# Shaping a nanobody against a bacterial DUF302 protein

The target is a bacterial DUF302 domain-containing protein, possibly represented here by just one domain.

Target sequence: MIDVPSPFSVPDTMARLESILKEKGLTIFARVDHSGEAEKAGLQIRPTQLLIFGSPKGGTPLMVATPSVAIDLPLKALVWEDERGKVRISYNAPEYLQQRHSFPFDFLKNIAGAGTLIQKAVE

The site is mostly helical, with loops along its edge, and the binder is a 124-residue nanobody.

Starting nanobody: EVQVVESGGGLVQPGGSLRLSCAASGFSLSRPSYLVAWYRQAPGNQHERVAIIIGGGGGSYRDSVKGRFTISRDNAKNTGYLQMNSLKSEDTAVYYCATGEWNFKDDGDDEDYWGQGTQVTVSS

Structure prediction before any mutation:
């Protein structure tokens, strides 16, 4: 898992990341507001949101080659605040996904650039 | 004019080391979406990607070279590198540097610019 520090709030980091991903032509499949859903249930956690994003053109070849990788696609970025108030973006390293599912190395490139976009969101 | 030029190939004994360089001109490797990849092709084989680095990320490696090869880049010099350690006869090939802008929407090859190759020969 890769962590990228953000100088912005969780909502602002989410908005920036979503904007960059859309600008690059990726699809935003879902947002999961963990802290908001916790609040609806009468529970509290620090701000925690999940963004689910990707591209069928990038992801489908991996799933054709190695169907089990579909449990980890589309890609996910978790934006969360720690106990010290520091905001981070956490996501699965492409190498971790490759090791977990043993998909061919040639397909790693299809998902390896997401970290570049995540880094841009916090600049 | 965009150019990519490899250097650093040669003849080396098994267990030896070489460092390949990939000098880029006409564009900046420091741009966030640009990749550097190293490919190799031995006689009678299809070319294969052995290492890739995209943006400021870490390097990723084919299993056959993992732990022995290290890809890096020096943005100030606009140059990518492949450090090859513990070389084996199976590593004998022409090595190509490729670069280009990584693009989620491209149904083709993101490697737009290729060097002419540098020969690496691992032999006693």
């Amino acid at each position: 898992m890769i962590d990228v520090p953000s100088p912005f709030s969780v909502p602002d980091t989410m908005a920036r990341l979503e904007s960059i991903l859309k600008e690059k032509g990726l699809t935003i499949f879902a947002r999961v507001d963990h802290s908001g859903e916790a609040e609806k249930a009468g529970l509290q956690i620090r701000p925690t949101q999940l963004l689910i994003f990707g591209s069928p053109k990038g992801g489908t070849p991996l799933m054709v080659a190695t169907p089990s990788v579909a449990i980890d696609l589309p890609l996910k970025a978790l934006v969360w605040e720690d106990e010290r108030g520091k905001v981070r973006i956490s996501y699965n390293a492409p190498e971790y996904l490759q090791q977990r599912h043993s998909f061919p190395f040639d397909f790693l490139k299809n998902i390896a650039g997401a970290g570049t976009l995540i880094q841009k969101a916090v600049e | 004019e965009v150019q990519v030029v490899e250097s650093g190939g040669g003849l080396v004994q098994p267990g030896g080391s070489l460092r390949l360089s990939c000098a880029a001109s006409g564009f900046s490797l420091s741009r966030p979406s640009y990749l550097v990849a190293w490919y190799r092709q031995a006689p009678g084989n299809q070319h294969e990607r052995v290492a890739i680095i995209i943006g400021g990320g870490g390097g990723s490696y084919r299993d056959s070279v993992k732990g022995r090869f290290t890809i890096s880049r020096d943005n100030a010099k606009n140059t990518g590198y492949l450090q090859m350690n513990s070389l084996k006869s199976e590593d004998t090939a022409v090595y190509y540097c490729a670069t280009g802008e990584w693009n989620f929407k491209d149904d083709g090859d993101d490697e737009d610019y290729w060097g002419q190759g540098t020969q690496v020969t691992v032999s006693s």

Residues are numbered sequentially along each chain, not by an antibody scheme. All structures and binding outcomes here are predictions drawn from a modelled interface, not measurements.

At the start, the nanobody's CDR loops and part of its framework meet the target between Phe105 and Leu117, also reaching Gly25, Leu26 and Glu95. Each mutant is made from, and compared with, the best design so far, called the template.

## Phe104Pro

Phe104 in the binder's CDR3 rests against target Leu26, Ala114 and Leu117. What happens when proline replaces it?

Result: Predicted binding is improved, and Pro104 enters the template. It lies against target Lys24 and Leu26, with a backbone hydrogen bond to Ser55, while binder Trp102 gains a backbone hydrogen bond to target Lys24. Proline's restricted backbone may hold the loop in a shape that suits these bonds.

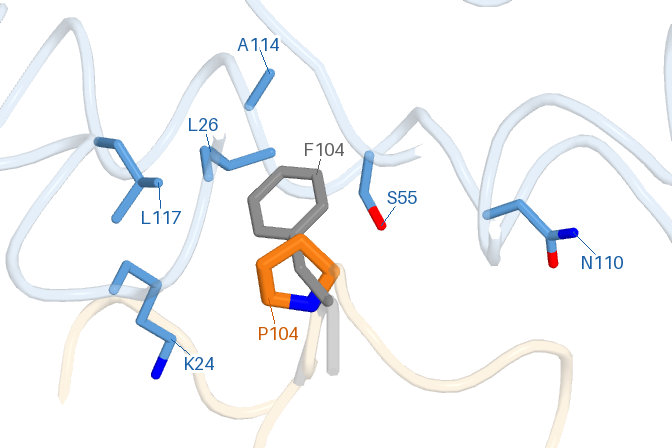
Phe104Pro near target Lys24, Leu26 and Ser55, with the old side chain gray, the new one orange and target residues blue. Throughout, dashed lines are the polar contacts of just the one model drawn; the description keeps to bonds found in a majority of the models.

## Trp102Phe

Trp102, also in CDR3, covers target Gly113 and hydrogen-bonds to the backbone of Lys109, besides its bond to Lys24. Can a smaller aromatic ring do the same job?

Result: Predicted affinity falls sharply, and Trp102 stays. The mutant cannot be placed reliably on the target, so its contacts are unknown. Phenylalanine lacks both the breadth and the ring NH of tryptophan, and either could matter.

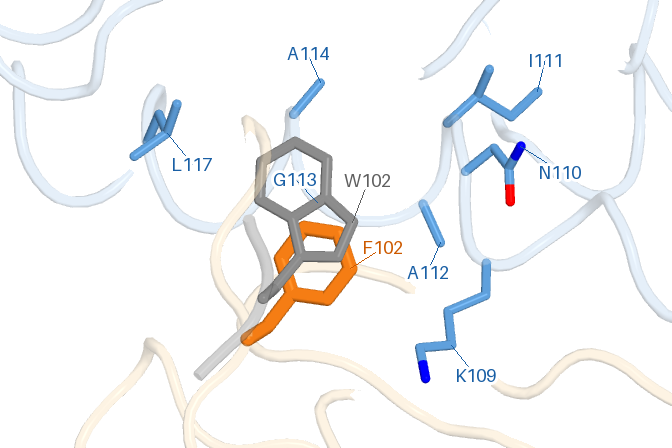
Trp102Phe beside target Lys109, Gly113 and Leu117.

## Trp102Asn

Asparagine has a side chain that can donate hydrogen bonds. Can it stand in for binder Trp102 against target Lys109 and Gly113?

Result: The calculation strongly disfavors this edit, which is dropped. No trustworthy binding arrangement emerges. Presumably a short polar side chain cannot fill the space that the indole ring occupies.

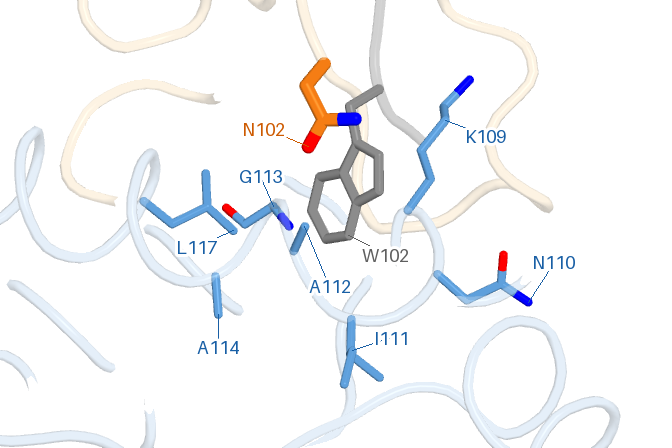
Trp102Asn with target Lys109, Asn110 and Gly113.

## Gly59Arg

Gly59 in the binder's CDR2 only grazes target Glu95. What does a positive side chain do near this acid?

Result: The mutant is predicted to bind more weakly, so glycine remains. Arg59 is just as marginal a neighbor of Glu95 and forms no salt bridge. The contacts do not explain the loss, though the loop may need glycine's flexibility.

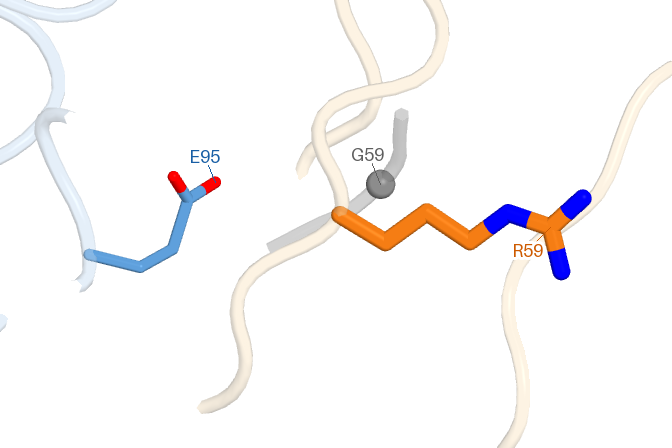
Gly59Arg near target Glu95.

## Trp102Tyr

Tyrosine combines an aromatic ring with a hydrogen-bond donor. Can it reproduce binder Trp102's contact with target Gly113 and its bond to the Lys109 backbone?

Result: Predicted binding is greatly reduced, and the template keeps tryptophan. Again the modelled complex is too uncertain to read. Together, the replacements suggest that this spot needs the indole's particular size and donor geometry.

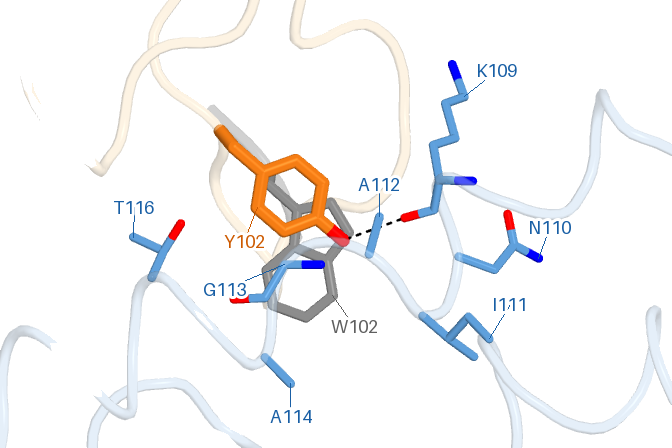
Trp102Tyr alongside target Lys109, Gly113 and Thr116.

## Pro104Leu

Binder Pro104 touches target Lys24 and Leu26 and has a backbone bond to Ser55. How does a larger, more flexible nonpolar residue fare?

Result: Predicted affinity falls, and Pro104 is retained. Leucine reaches target Leu26, Gly54, Ser55, Gly58 and Asn110, but the Ser55 hydrogen bond disappears, as does binder Trp102's bond to target Lys24. Phenylalanine also lacks these bonds, suggesting that loop shape matters more here than bulk.

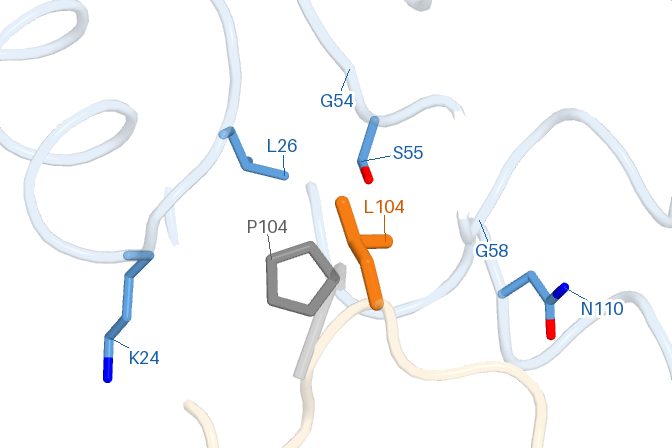
Pro104Leu among target Lys24, Leu26, Ser55 and Asn110.

## Ser33Lys

Ser33 in the binder's CDR1 sits at the fringe of target Lys24, Thr116 and Leu117. What follows if it becomes a long, positive lysine?

Result: The edit is disfavored by the calculation and set aside. Lys33 merely brushes target Thr116, while binder Trp102 gains contact with target Leu117 and loses its Lys24 bond. Placing a positive charge near Lys24 may be the cost.

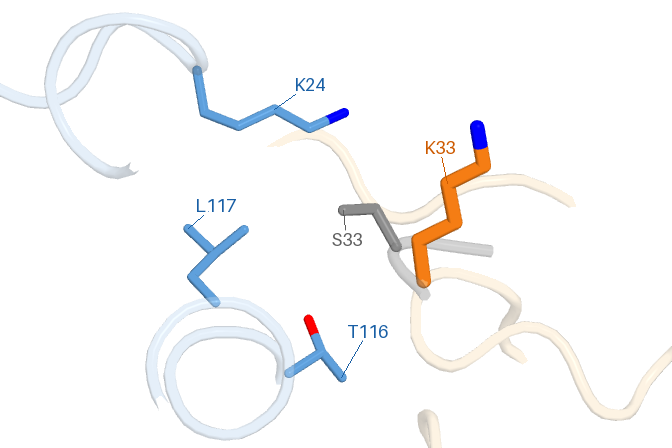
Ser33Lys with target Lys24, Thr116 and Leu117.

## Asp110Tyr

In this template, CDR3 residue Asp110 makes only glancing contact with target Lys109. Does an aromatic ring suit that lysine?

Result: Predicted binding is reduced, leaving Asp110 in place. Tyr110 leans on Lys109, but binder Glu111 loses its salt bridge to it. Binder Arg49 gains a salt bridge to target Asp106, and Trp102 meets target Leu117. These gains may not offset the weaker charge pairing around Lys109.

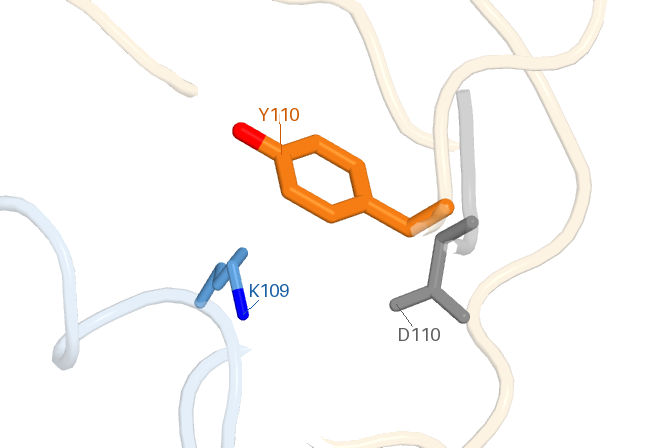
Asp110Tyr next to target Lys109.

## Ser33Trp

Binder Ser33 still hardly engages target Lys24, Thr116 and Leu117. What does a large, uncharged ring do there?

Result: Predicted binding is essentially unchanged, and serine stays. Trp33 spreads over target Ile20, Lys24, Thr116, Leu117 and Lys120, and binder Pro32, Ile54 and Trp102 add contacts too. Why this brings no advantage is unclear, but more contact evidently need not mean higher predicted affinity.

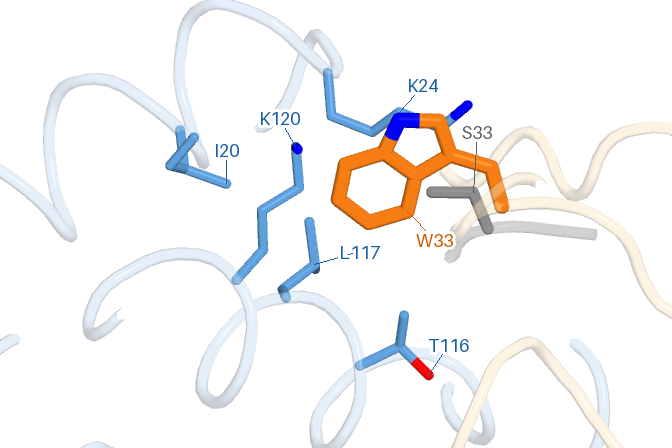
Ser33Trp amid target Ile20, Lys24, Thr116, Leu117 and Lys120.

## Gly57Leu

Gly57 in the binder's CDR2 has no lasting contact with the target. What comes of giving it a branched, nonpolar side chain?

Result: Predicted affinity rises, and Leu57 joins the template. It settles on target Gly115 and Thr116. Binder Ser33 gains a hydrogen bond to Thr116, while binder Trp102 trades its bond to target Lys24 for packing against Lys109. Leucine probably covers helix surface left open by Gly115's lack of a side chain.

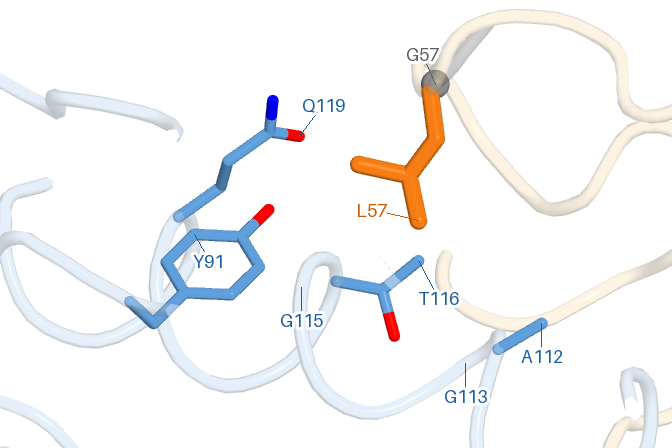
Gly57Leu near target Tyr91, Gly115, Thr116 and Gln119.

## Glu111Lys

Glu111 in the binder's CDR3 lies against target Lys109 and forms a salt bridge with it. What does reversing its charge do?

Result: The calculation has no clear preference, so Glu111 remains. Lys111 makes no persistent target contact, and binder Gly108 loses a backbone bond to Lys109. New backbone bonds, from binder Arg49 to target Asp106 and binder Trp102 to target Lys24, may compensate.

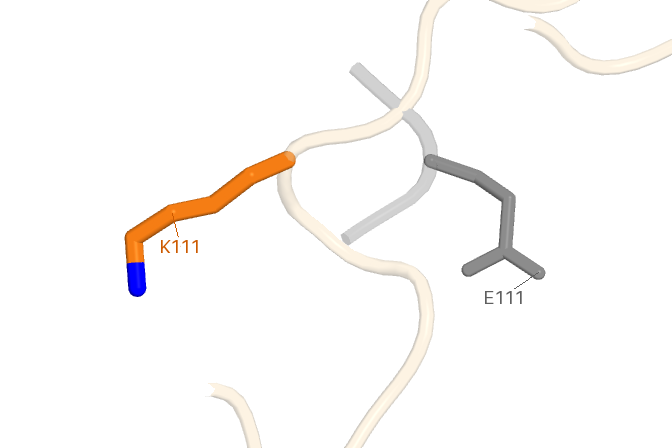
Glu111Lys with the old binder laid onto the new pose and no target residue close enough to draw.

## Leu57Ser

Binder Leu57 covers target Gly115 and Thr116. Can a small polar residue serve beside that threonine?

Result: Weaker binding is predicted, and leucine is kept. Ser57 has no stable hold on the target, and binder Trp102 loses its packing against target Lys109. Like glycine, serine seems too small to span the gap.

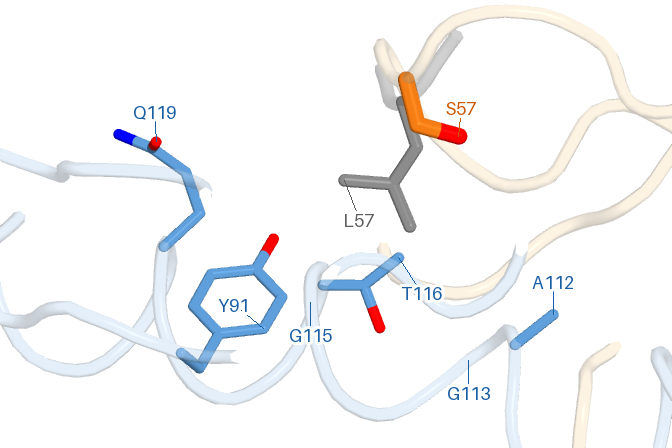
Leu57Ser beside target Gly115 and Thr116.

## Lys105Tyr

Lys105 in the binder's CDR3 rests on the target loop at Gly25. How does tyrosine fare here?

Result: Predicted affinity holds about level, and the template is unaltered. Tyr105 hydrogen-bonds to the backbone of target Gly25 and contacts Ser55 and Lys57. Binder Trp102 regains its bond to target Lys24 but gives up packing against Lys109, so gains and losses may cancel.

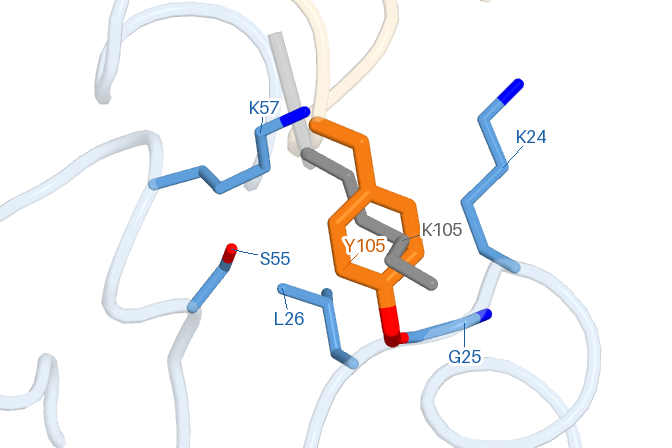
Lys105Tyr with target Gly25, Ser55 and Lys57.

## Lys105Asn

Binder Lys105 therefore still sits against target Gly25. What if it becomes a short, neutral amide?

Result: This mutant is predicted to bind more tightly and becomes the template. Asn105 hydrogen-bonds to the target's Gly25 backbone and to Ser55, and binder Asp107 gains a bond to target Asn110. Binder Trp102 makes the same trade as with Tyr105 and also reaches target Leu117. Since tyrosine bonds to Gly25 too, the advantage may lie in the Ser55 bond and these further adjustments.

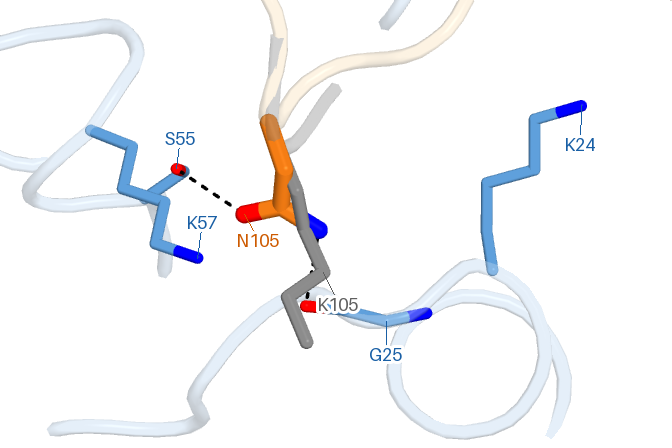
Lys105Asn near target Lys24, Gly25 and Ser55.

## Ser60Gly

Ser60 in the binder's CDR2 touches target Glu95 and hydrogen-bonds to it. What happens without this small side chain?

Result: Predicted binding is reduced, so Ser60 stays. Gly60 only skims target Phe105 and Leu108. Binder Leu35, Ile52 and Ile54 gain contacts, but binder Leu57 leaves target Thr116 and Asp107 loses its bond to target Asn110. The serine hydroxyl probably helps position the binder by anchoring it to Glu95.

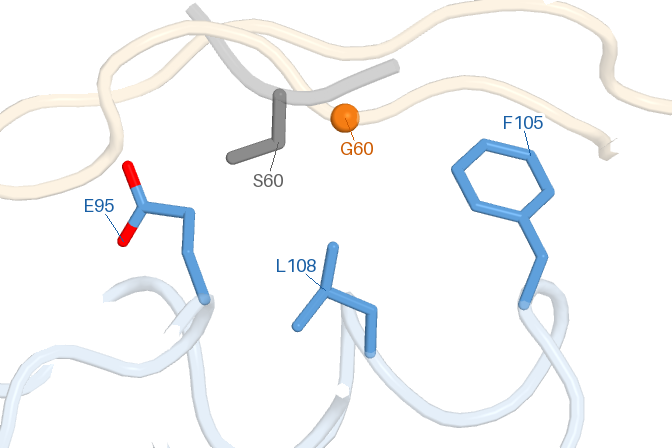
Ser60Gly with target Glu95, Phe105 and Leu108.

## Asn105Leu

Binder Asn105 links target Gly25 and Ser55 through hydrogen bonds. Can leucine, similar in shape but nonpolar, take its place?

Result: The calculation disfavors leucine, and Asn105 is retained. Leu105 touches Gly25 but makes neither bond. Binder Pro104 loses its packing against target Lys24, and binder Trp102 loses its Lys24 bond and its contact with target Ile111. The amide's polarity thus appears to matter beyond its shape.

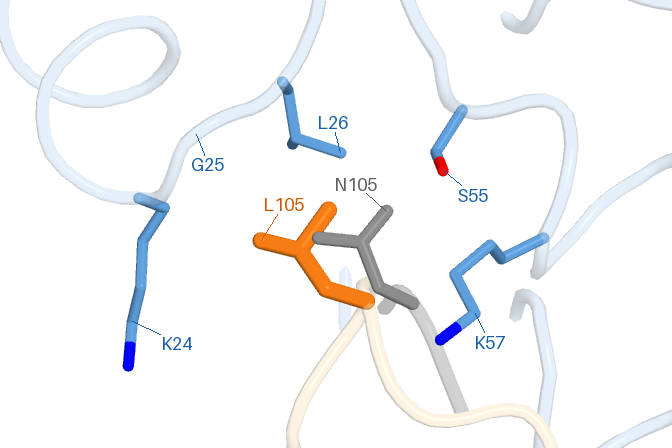
Asn105Leu beside target Lys24, Gly25 and Ser55.

## Asp107Asn

Asp107 in the binder's CDR3 lies against target Pro61 and hydrogen-bonds to Asn110. Does its charge matter?

Result: Predicted binding is about the same, and Asp107 stays. Asn107 only brushes target Gly58 and Asn110. Binder Asp110 gains packing against target Lys109, while binder Trp102 leaves target Leu117. The aspartate's charge and contacts seem dispensable.

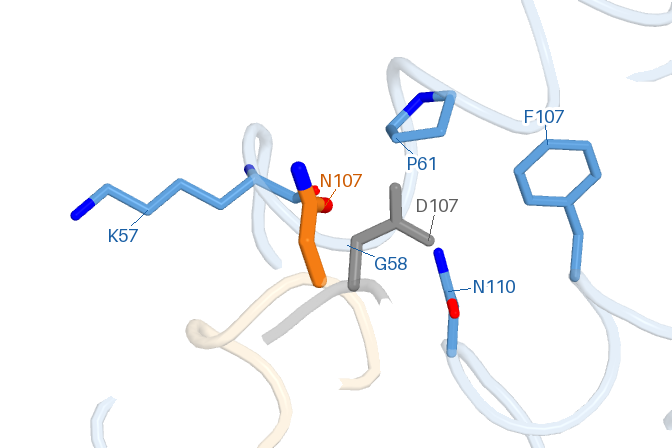
Asp107Asn near target Gly58, Pro61 and Asn110.

## The resulting design and its interface

The best design carries Phe104Pro, Gly57Leu and Lys105Asn. It is predicted to bind far more tightly than the start, and its interface is modelled with confidence.

Final nanobody: EVQVVESGGGLVQPGGSLRLSCAASGFSLSRPSYLVAWYRQAPGNQHERVAIIIGGLGGSYRDSVKGRFTISRDNAKNTGYLQMNSLKSEDTAVYYCATGEWNPNDDGDDEDYWGQGTQVTVSS

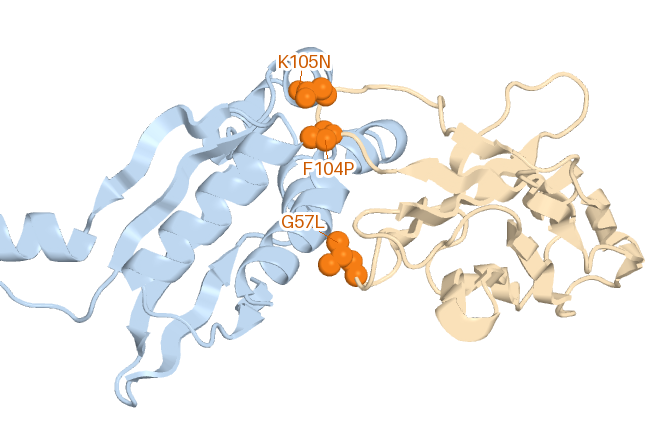
The whole final complex, with the target pale blue, the binder pale orange and the side chains that differ from the start as orange spheres.

Above all, the predictions favor tryptophan at binder position 102, where it bonds to the target's Lys109 backbone and lies across Ile111, Gly113, Ala114 and Leu117. Nearby in CDR3, they favor a rigid proline at 104 and a compact hydrogen-bonding amide at 105, facing the target loops at Gly25 and Ser55. In CDR2, they favor a nonpolar side chain at 57 long enough to reach target Gly115 and Thr116, and a serine hydroxyl at 60 for target Glu95.

Binder Arg49, Ile52, Ile54 and Arg62 also line the modelled interface, and Glu101 pairs with target Lys24, but no mutant tests them. Among the binder's other acids, Asp110 is preferred to tyrosine beside target Lys109, whereas Asp107 and Glu111 tolerate the edits tried.

The predictions argue against replacing binder Trp102, even with another aromatic residue. They also disfavor lysine at 33, arginine at 59, leucine at 104 or 105, and smaller side chains at 57 or 60. On this target, they tend to reward well-placed hydrogen bonds and a close fit over sheer extent of contact.